The binder covered a largely helical surface of a TfoX/Sxy family protein from an unclassified Mesorhizobium, along with the proline-containing loop that follows one of the helices. The target sequence may be just one domain of the protein, and the binder was an antibody Fv with a VH and a VL chain. All structures and binding outcomes here were predicted by computer, not measured in an experiment.

Target: MVERLRAALGQRAFTEQKMFGGTCFMLNGNMLIGTSKRGLLVRVGKAAHETAAARPHARPMEMGGRAMEGYVHVAPEGTATEADLDSWLDLALAFVETLPPKSKPAKVAKKRM

Starting design: VH: QVQLVQSGAELKKPGSSVKVSCKASGYRIRTSIINWVKQAPGQGLEWIGRIIPAIDLPHYNQDFKDKATLTVDKSTNTAYMELSSLRSEDTAVYYCARGQQFGALDWGQGTLVTVSS VL: DIQMTQSPSTLSASVGDRVTITCKASENVDGWLSWYQQKPGKAPKLLIYGASTLYTGVPSRFSGSGSGTDFTLTISSLQPDDFATYYCGQGYEDPFTFGQGTKVEVK

Predicted structure:
């Protein structure tokens, strides 16, 4: 999964943050997509949330029993093809690219393939 | 380079419709939000709405909800705006614009739509 | 809707002048403010985003400042290429709204 995301992101100025059980991809200090053995956490934003969560193999993200509005969990079946992965990455990019950059970027190595 | 290229000028009669195209060049349109803006002759800028191409989800300024229809063809990398029931007050330059950080806009070249009897 | 009010509507200036244009929002826009330059028959061109960040390729004589509801575009030394109409626009809340424009013309 990480290699597929790196290839799809290409020349964009992204960073990676190692997390317990996965990798968090950041764009301008904002979370874009998080990977794990359970699938992907995709930041889609409030406007797209309901439509994105209704897609096949997707559900609203919950943490500690609370819904995280603007975040969708995608099971591994939902990214089985490159076309499926691209559709989720494109949606996350469309939203995150409109956000203000964070004032203090994460202290992680910027990686390029 | 990354740019939005719009269709050419249109001369229309009242009561007709027009469909303006906005083709993304140098990037996949699905990775952005596409906004549409009206500028009537000698006037300021008025936001019509936006579309999220990745999920075909439009959102309209309430003033335009019965006038404009926003669509996208991801296979041709092209967004569209259709204006219905054209009237003289619809005469304007129409822009598509790519959304950026802080909601900033990066504009296409514009399409003049003239409605004349 | 958030109303954007620019001052002045028209400004006469000479090459080399320091030019200041103000933009006031009716509500806090949290720095989601952009400045655009438009010449006759041309599309608006992004100058400043996030109130103060210079867009790529824009000359450093342009600067933006302000926060909350009160914003300023400054041209430190006006050049012949800078005679144009300037707009502020907010992208904080739908509908996106723009100032009425400020025409900078030859004195």
């Amino acid at each position: 999964m990480v290699e597929r995301l790196r290839a799809a992101l290409g020349q964009r100025a992204f960073t990676e943050q190692k997390m317990f059980g996965g990798t968090c991809f950041m764009l301008n200090g904002n979370m874009l997509i998080g990977t794990s053995k359970r699938g992907l956490l995709v930041r889609v934003g409030k406007a797209a949330h309901e439509t994105a969560a209704a897609r096949p193999h997707a559900r609203p993200m919950e943490m500690g029993g609370r819904a995280m509005e603007g975040y969708v969990h995608v099971a591994p079946e939902g990214t089985a093809t490159e076309a499926d992965l691209d559709s989720w990455l494109d949606l996350a990019l469309a939203f995150v690219e409109t956000l203000p950059p964070k004032s203090k970027p994460a202290k992680v190595a910027k990686k390029r393939m | 380079q990354v740019q939005l290229v719009q269709s050419g000028a249109e001369l229309k009669k009242p009561g007709s419709s027009v469909k303006v195209s906005c083709k993304a060049s140098g990037y996949r349109i699905r990775t952005s939000i596409i906004n549409w803006v009206k500028q009537a002759p000698g006037q300021g800028l008025e936001w019509i709405g936006r579309i999220i191409p990745a999920i075909d989800l439009p959102h309209y300024n309430q003033d335009f909800k019965d006038k404009a229809t926003l669509t996208v063809d991801k296979s041709t990398n092209t967004a569209y705006m259709e204006l219905s029931s054209l009237r003289s007050e619809d005469t304007a330059v129409y822009y598509c614009a790519r959304g950026q950080q802080f909601g900033a806009l990066d504009w296409g070249q514009g399409t003049l739509v003239t409605v004349s009897s | 809707d958030i109303q954007m009010t620019q001052s002045p509507s028209t400004l006469s200036a000479s090459v080399g002048d320091r030019v200041t244009i103000t933009c006031k929002a009716s509500e806090n826009v949290d720095g989601w403010l952009s400045w655009y330059q438009q010449k006759p028959g041309k599309a608006p061109k992004l100058l400043i985003y996030g109130a103060s960040t210079l867009y790529t390729g824009v000359p450093s004589r342009f600067s933006g400042s302000g926060s909350g509801t009160d914003f300023t575009l400054t041209i430190s030394s006006l050049q012949p290429d800078d005679f144009a109409t300037y707009y502020c626009g907010q992208g904080y809340e739908d509908p996106f709204t723009f100032g009425q424009g400020t025409k900078v013309e030859v004195k």

Numbering runs sequentially along each chain rather than following an antibody scheme. Binder residues are marked VH or VL, and residues without a chain label belong to the target.

In the starting design, VH R28 and VH R30 of CDR-H1 formed salt bridges with D90, while VH T31 lay against D90 and L93 and VH I33 against A94. In CDR-H2, VH A54 met L91, and VH I55 rested on A48, T51 and L91. CDR-H3 made backbone hydrogen bonds from VH Q101 to E97 and from VH F102 to T98. The ring of VH F102 lay by P100 and P101, and VL W32 of CDR-L1 covered L99 and P100. Each variant was compared with the baseline, the best design up to that point.

## Variant 1: VH L57→V

VH L57→V was expected to hurt binding badly, and the starting design remained the baseline. The leucine, in CDR-H2, had only grazed A47, A48 and T51, yet with valine the complex could not be modelled with confidence. Such light contacts did not explain so large a loss. Valine is shorter and branches closer to the backbone, so it may have supported the loop less well.

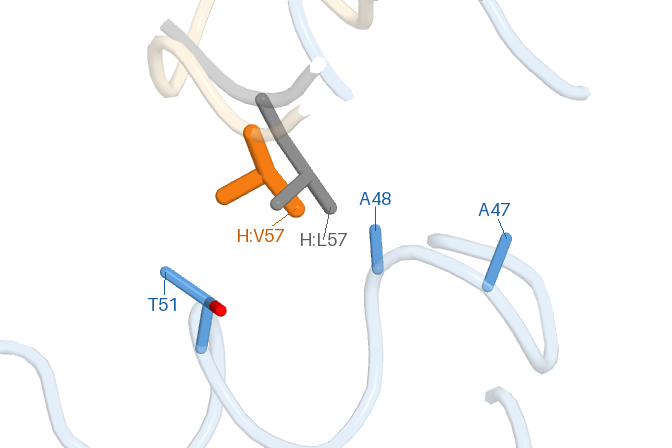
VH L57→V beside target A47, A48 and T51, with the old side chain in gray, the new one in orange and target residues in blue. These views use one predicted model apiece and draw its polar contacts as dashes; only those that persist from model to model count as bonds in the text.

## Variant 2: VH Q100→K

With VH Q100→K, the Fv was expected to be a stronger binder, and this variant became the baseline. Glutamine and lysine alike made only marginal contact with E97 and T98 from this CDR-H3 position, so no new contact accounted for the gain. A plausible reason was the added positive charge near acidic E97, since opposite charges can attract without forming a direct salt bridge.

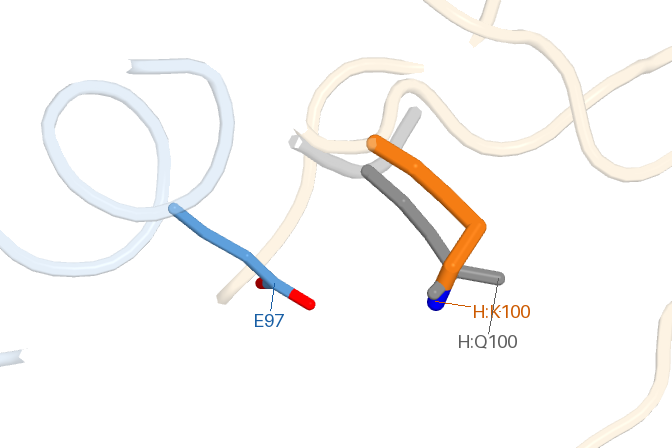
VH Q100→K near target E97.

## Variant 3: VH T31→S

VH T31→S was expected to make little difference and was not kept. Serine preserved the threonine's contacts with D90 and L93, and a backbone hydrogen bond to A94 appeared. The two residues share a hydroxyl and differ by a methyl group, which seemed dispensable here. The extra hydrogen bond brought no evident benefit.

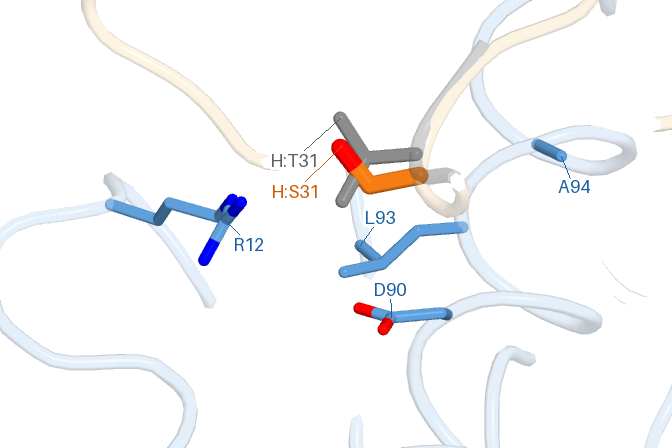
VH T31→S with target R12, D90, L93 and A94.

## Variant 4: VH T31→M

VH T31→M gave what was expected to be a weaker binder, so threonine stayed. Methionine still lay against D90 and L93, reached farther to R12, and showed the same backbone hydrogen bond to A94 as serine had. Touching more of the target was therefore no advantage. A small hydroxyl-bearing residue may have suited the space beside D90 better than a long, flexible, nonpolar one.

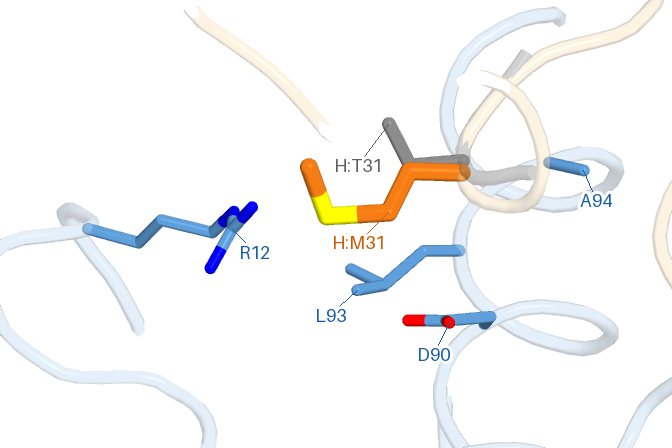
VH T31→M among target R12, D90, L93 and A94.

## Variant 5: VH I55→R

A much weaker binder was expected from VH I55→R, and the change was dropped. The isoleucine had sat on a mostly nonpolar helical patch made of A48, T51 and L91. With arginine, no reliable placement of the Fv emerged, leaving no new contacts to examine. The likely difficulty was a long, charged side chain at a site where it would shed water without a partner to offset that cost.

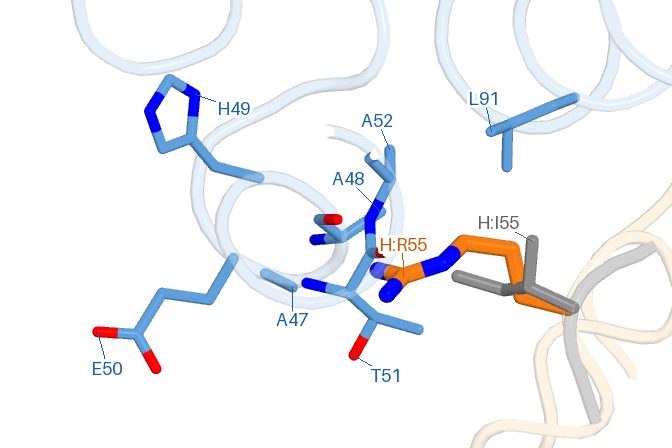
VH I55→R laid onto the earlier design's pose, with target A47 through A52 and L91.

## Variant 6: VH G99→Q

VH G99→Q was expected to help, and it joined VH K100 in the baseline. Glycine, having no side chain, had scarcely reached T98, whereas glutamine settled against it. The gain probably came from filling space between CDR-H3 and the end of the target helix with a polar side chain compatible with threonine. Replacing glycine may also have made the loop less flexible.

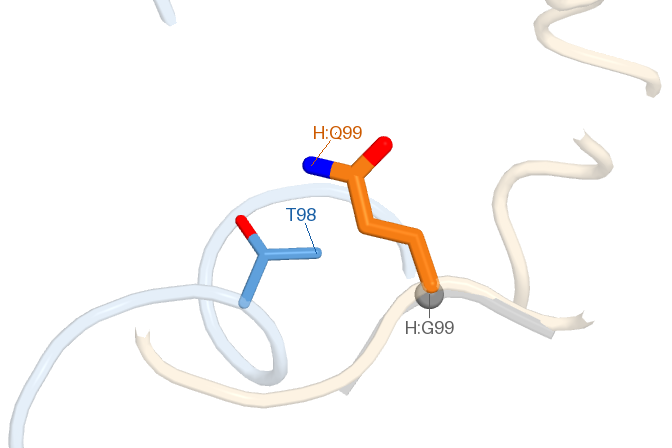
VH G99→Q next to target T98.

## Variant 7: VH Q101→Y

VH Q101→Y was expected to hurt considerably and was not carried forward. In the baseline at this stage, the glutamine lay against L99, while the tyrosine contacted E97 and P101 instead. Elsewhere, VH A54 picked up a contact with D90, and VH F102 lost its contact with P101. The bulky ring may have competed with its neighbor for the proline and disturbed the fit of CDR-H3.

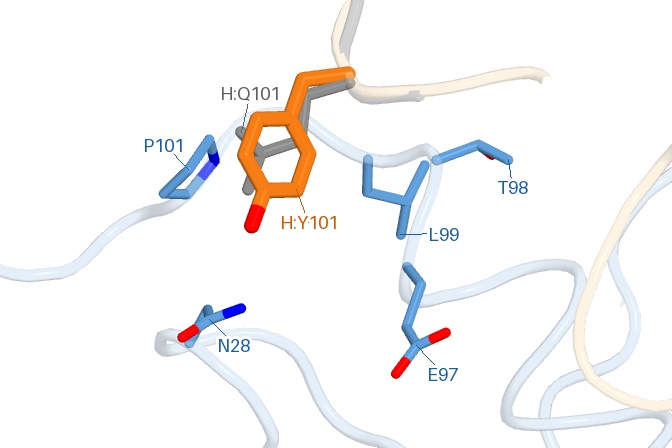
VH Q101→Y with target N28, E97, T98, L99 and P101.

## Variant 8: VH L57→W

The VH L57→W variant was expected to be a far weaker binder, leaving the baseline unchanged. Where leucine had brushed A47, A48 and T51, tryptophan gave no trustworthy model of the complex. Both a smaller and a larger hydrophobic residue had now fared poorly, which suggested that leucine's particular shape mattered. The contacts did not show why.

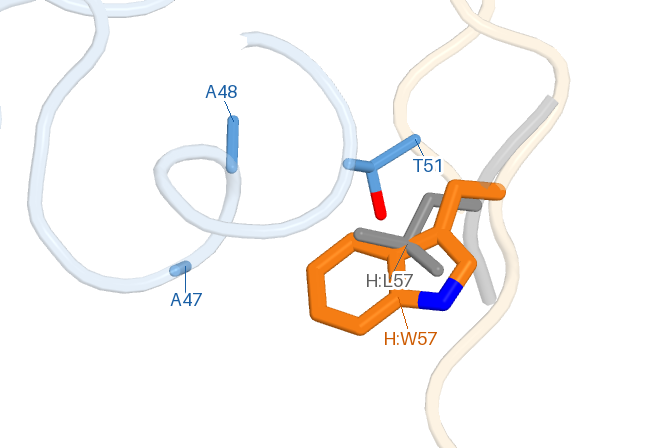
VH L57→W beside target A47, A48 and T51.

## Variant 9: VL W32→R

VL W32→R was expected to hurt binding severely, and the tryptophan was retained. It had rested against P100, which the arginine hardly reached, and VH F102 again lost contact with P101. Aromatic faces pair well with proline rings, and a flexible charged chain was probably a poor substitute. The loss in the other chain suggested that VL W32 and VH F102 held the proline loop together.

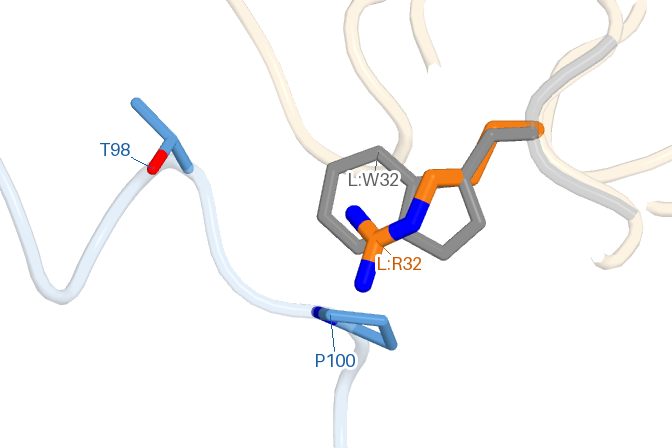
VL W32→R near target T98 and P100.

## Variant 10: VH K100→E

Reversing the charge with VH K100→E was expected to hurt, so lysine stayed. Glutamate remained at the fringe of E97 and T98, as lysine had been, but a salt bridge that VH R98 made with E97 in the baseline disappeared. The new negative charge may have repelled E97 or drawn VH R98 away from it. Lysine had now outperformed both a neutral and an acidic residue, consistent with an electrostatic role for this position.

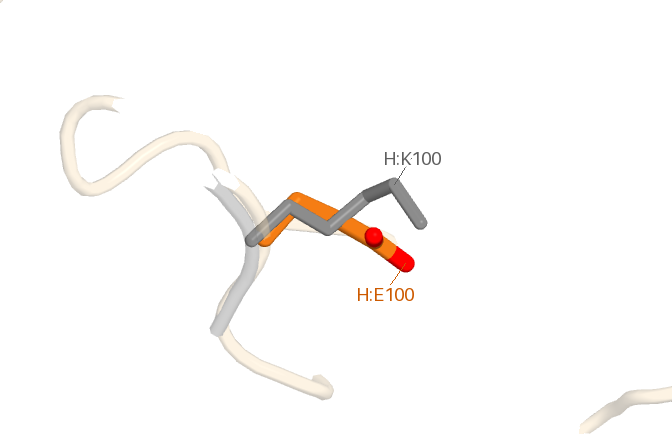
VH K100→E, with no target residue close enough to be drawn.

## Variant 11: VH L57→Y

VH L57→Y was expected to make the Fv a much weaker binder and was discarded. Leucine's faint contacts with A47, A48 and T51 again gave way to a complex too uncertain to interpret. Valine, tryptophan and tyrosine differ widely in size and polarity, so bulk alone could not be the cause. Leucine may have helped position CDR-H2 and the nearby VH I55, although the contacts did not establish this.

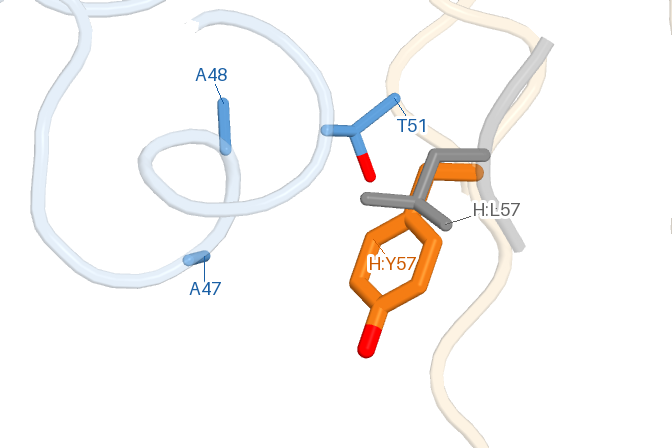
VH L57→Y beside target A47, A48 and T51.

## Variant 12: VH F102→W

A stronger binder was expected from VH F102→W, which entered the baseline alongside VH Q99 and VH K100. Like phenylalanine, tryptophan lay against P100 and P101 and made the backbone hydrogen bond to T98. In addition, VH Q101 regained the backbone hydrogen bond to E97 seen in the starting design. The broader ring probably covered the prolines more fully and steadied CDR-H3 against the target.

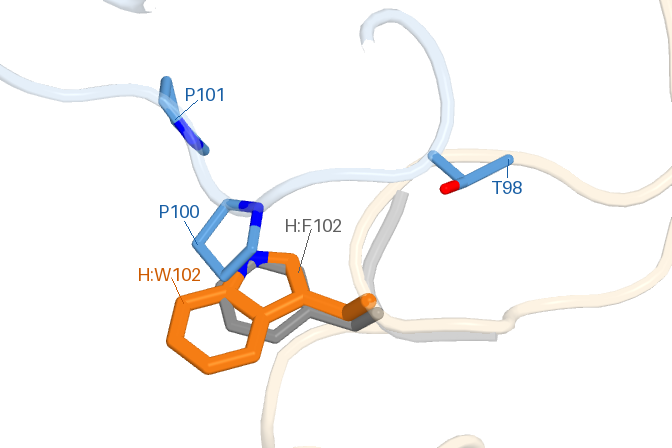
VH F102→W with target T98, P100 and P101.

## Variant 13: VH T31→S

Tried on the updated baseline, VH T31→S was again expected to neither help nor hurt, and threonine was kept. Both residues contacted D90 and L93, and this time serine showed no hydrogen bond to A94. The similar outcome with and without that bond suggested that it contributed little.

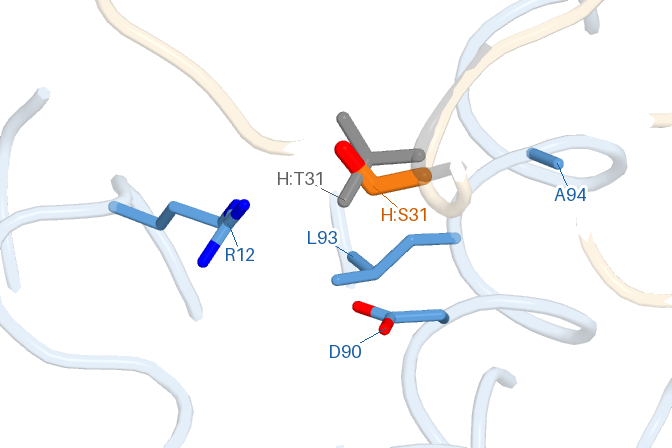
VH T31→S on the updated baseline, with target R12, D90, L93 and A94.

## Variant 14: VL F96→L

VL F96→L left expected binding about the same and was not adopted. Neither residue at this CDR-L3 position touched the target consistently. Exchanging one hydrophobic side chain for another away from the contact surface was apparently tolerated.

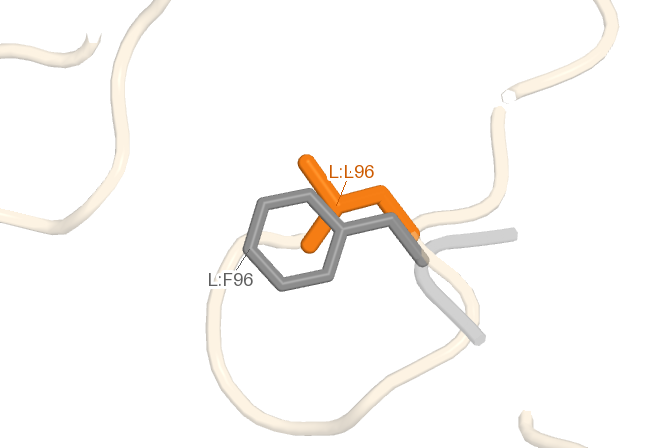
VL F96→L, with no target residue near enough to be shown.

## Variant 15: VH A54→V

VH A54→V was expected to have no appreciable effect, and the baseline held. Alanine by then contacted D90 as well as L91, and valine kept both while extending to S87. There seemed to be room for a slightly larger residue, but nonpolar surface added beside a polar serine and aspartate may have had little to gain.

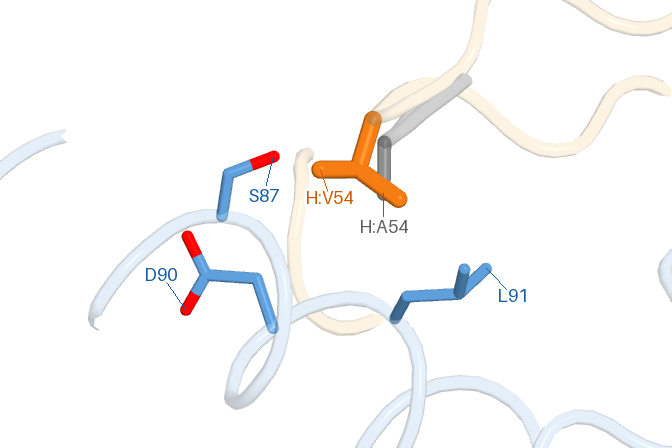
VH A54→V with target S87, D90 and L91.

## Variant 16: VH Q101→K

The VH Q101→K variant was expected to bind about as well as the baseline, so glutamine remained. Lysine preserved both the backbone hydrogen bond to E97 and the contact with P101. A backbone bond needs no particular side chain, which may explain why another slender, flexible residue fitted where tyrosine had not. Unlike at VH position 100, positive charge here brought no predicted gain.

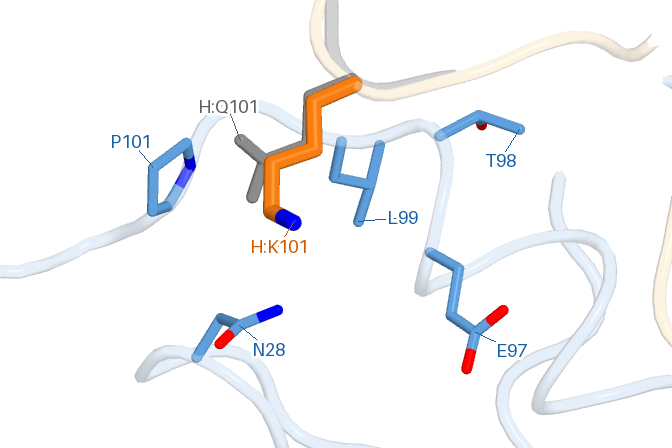
VH Q101→K with target N28, E97, T98, L99 and P101.

## The final design and the target's preferences

The best design overall was variant 12, carrying VH G99→Q + Q100→K + F102→W, all in CDR-H3. It was expected to be a much stronger binder than the starting design, and its interface was modelled with confidence.

Final design: VH: QVQLVQSGAELKKPGSSVKVSCKASGYRIRTSIINWVKQAPGQGLEWIGRIIPAIDLPHYNQDFKDKATLTVDKSTNTAYMELSSLRSEDTAVYYCARQKQWGALDWGQGTLVTVSS VL: DIQMTQSPSTLSASVGDRVTITCKASENVDGWLSWYQQKPGKAPKLLIYGASTLYTGVPSRFSGSGSGTDFTLTISSLQPDDFATYYCGQGYEDPFTFGQGTKVEVK

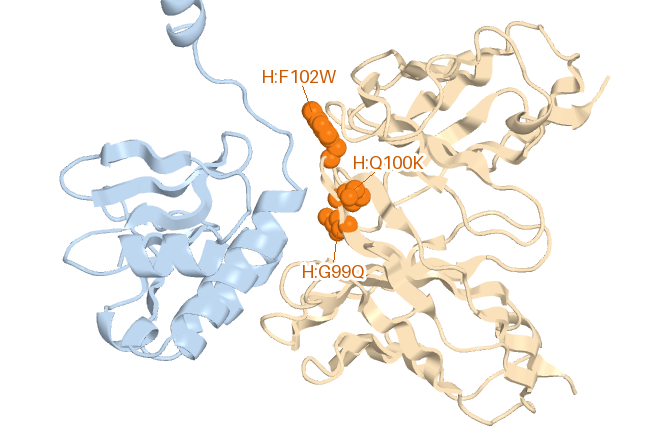
The whole final complex, with the target in pale blue, the binder in pale orange and the side chains that differ from the start as orange spheres.

The predictions favored broad aromatic side chains over the proline loop, with VH W102 on P100 and P101 and VL W32 on L99 and P100. At the adjoining helix end, they favored glutamine over glycine at VH 99, against T98, and a positive charge at VH 100, near E97. Flexible glutamine or lysine served at VH 101, whose backbone bonded to E97. The salt bridges from VH R28 and VH R30 to D90 and from VH R98 to E97 were also part of the final interface, as was VH I33 on A94, though none of these residues was varied.

Along the rest of the helical surface, the predictions favored hydrophobic VH I55 on A48, T51 and L91, and leucine at VH 57 despite its light contact. Small residues suited VH 31 (threonine or serine) and VH 54 (alanine or valine). They argued against arginine at VH 55 or VL 32, glutamate at VH 100, tyrosine at VH 101, methionine at VH 31, and each of the replacements tried for VH L57.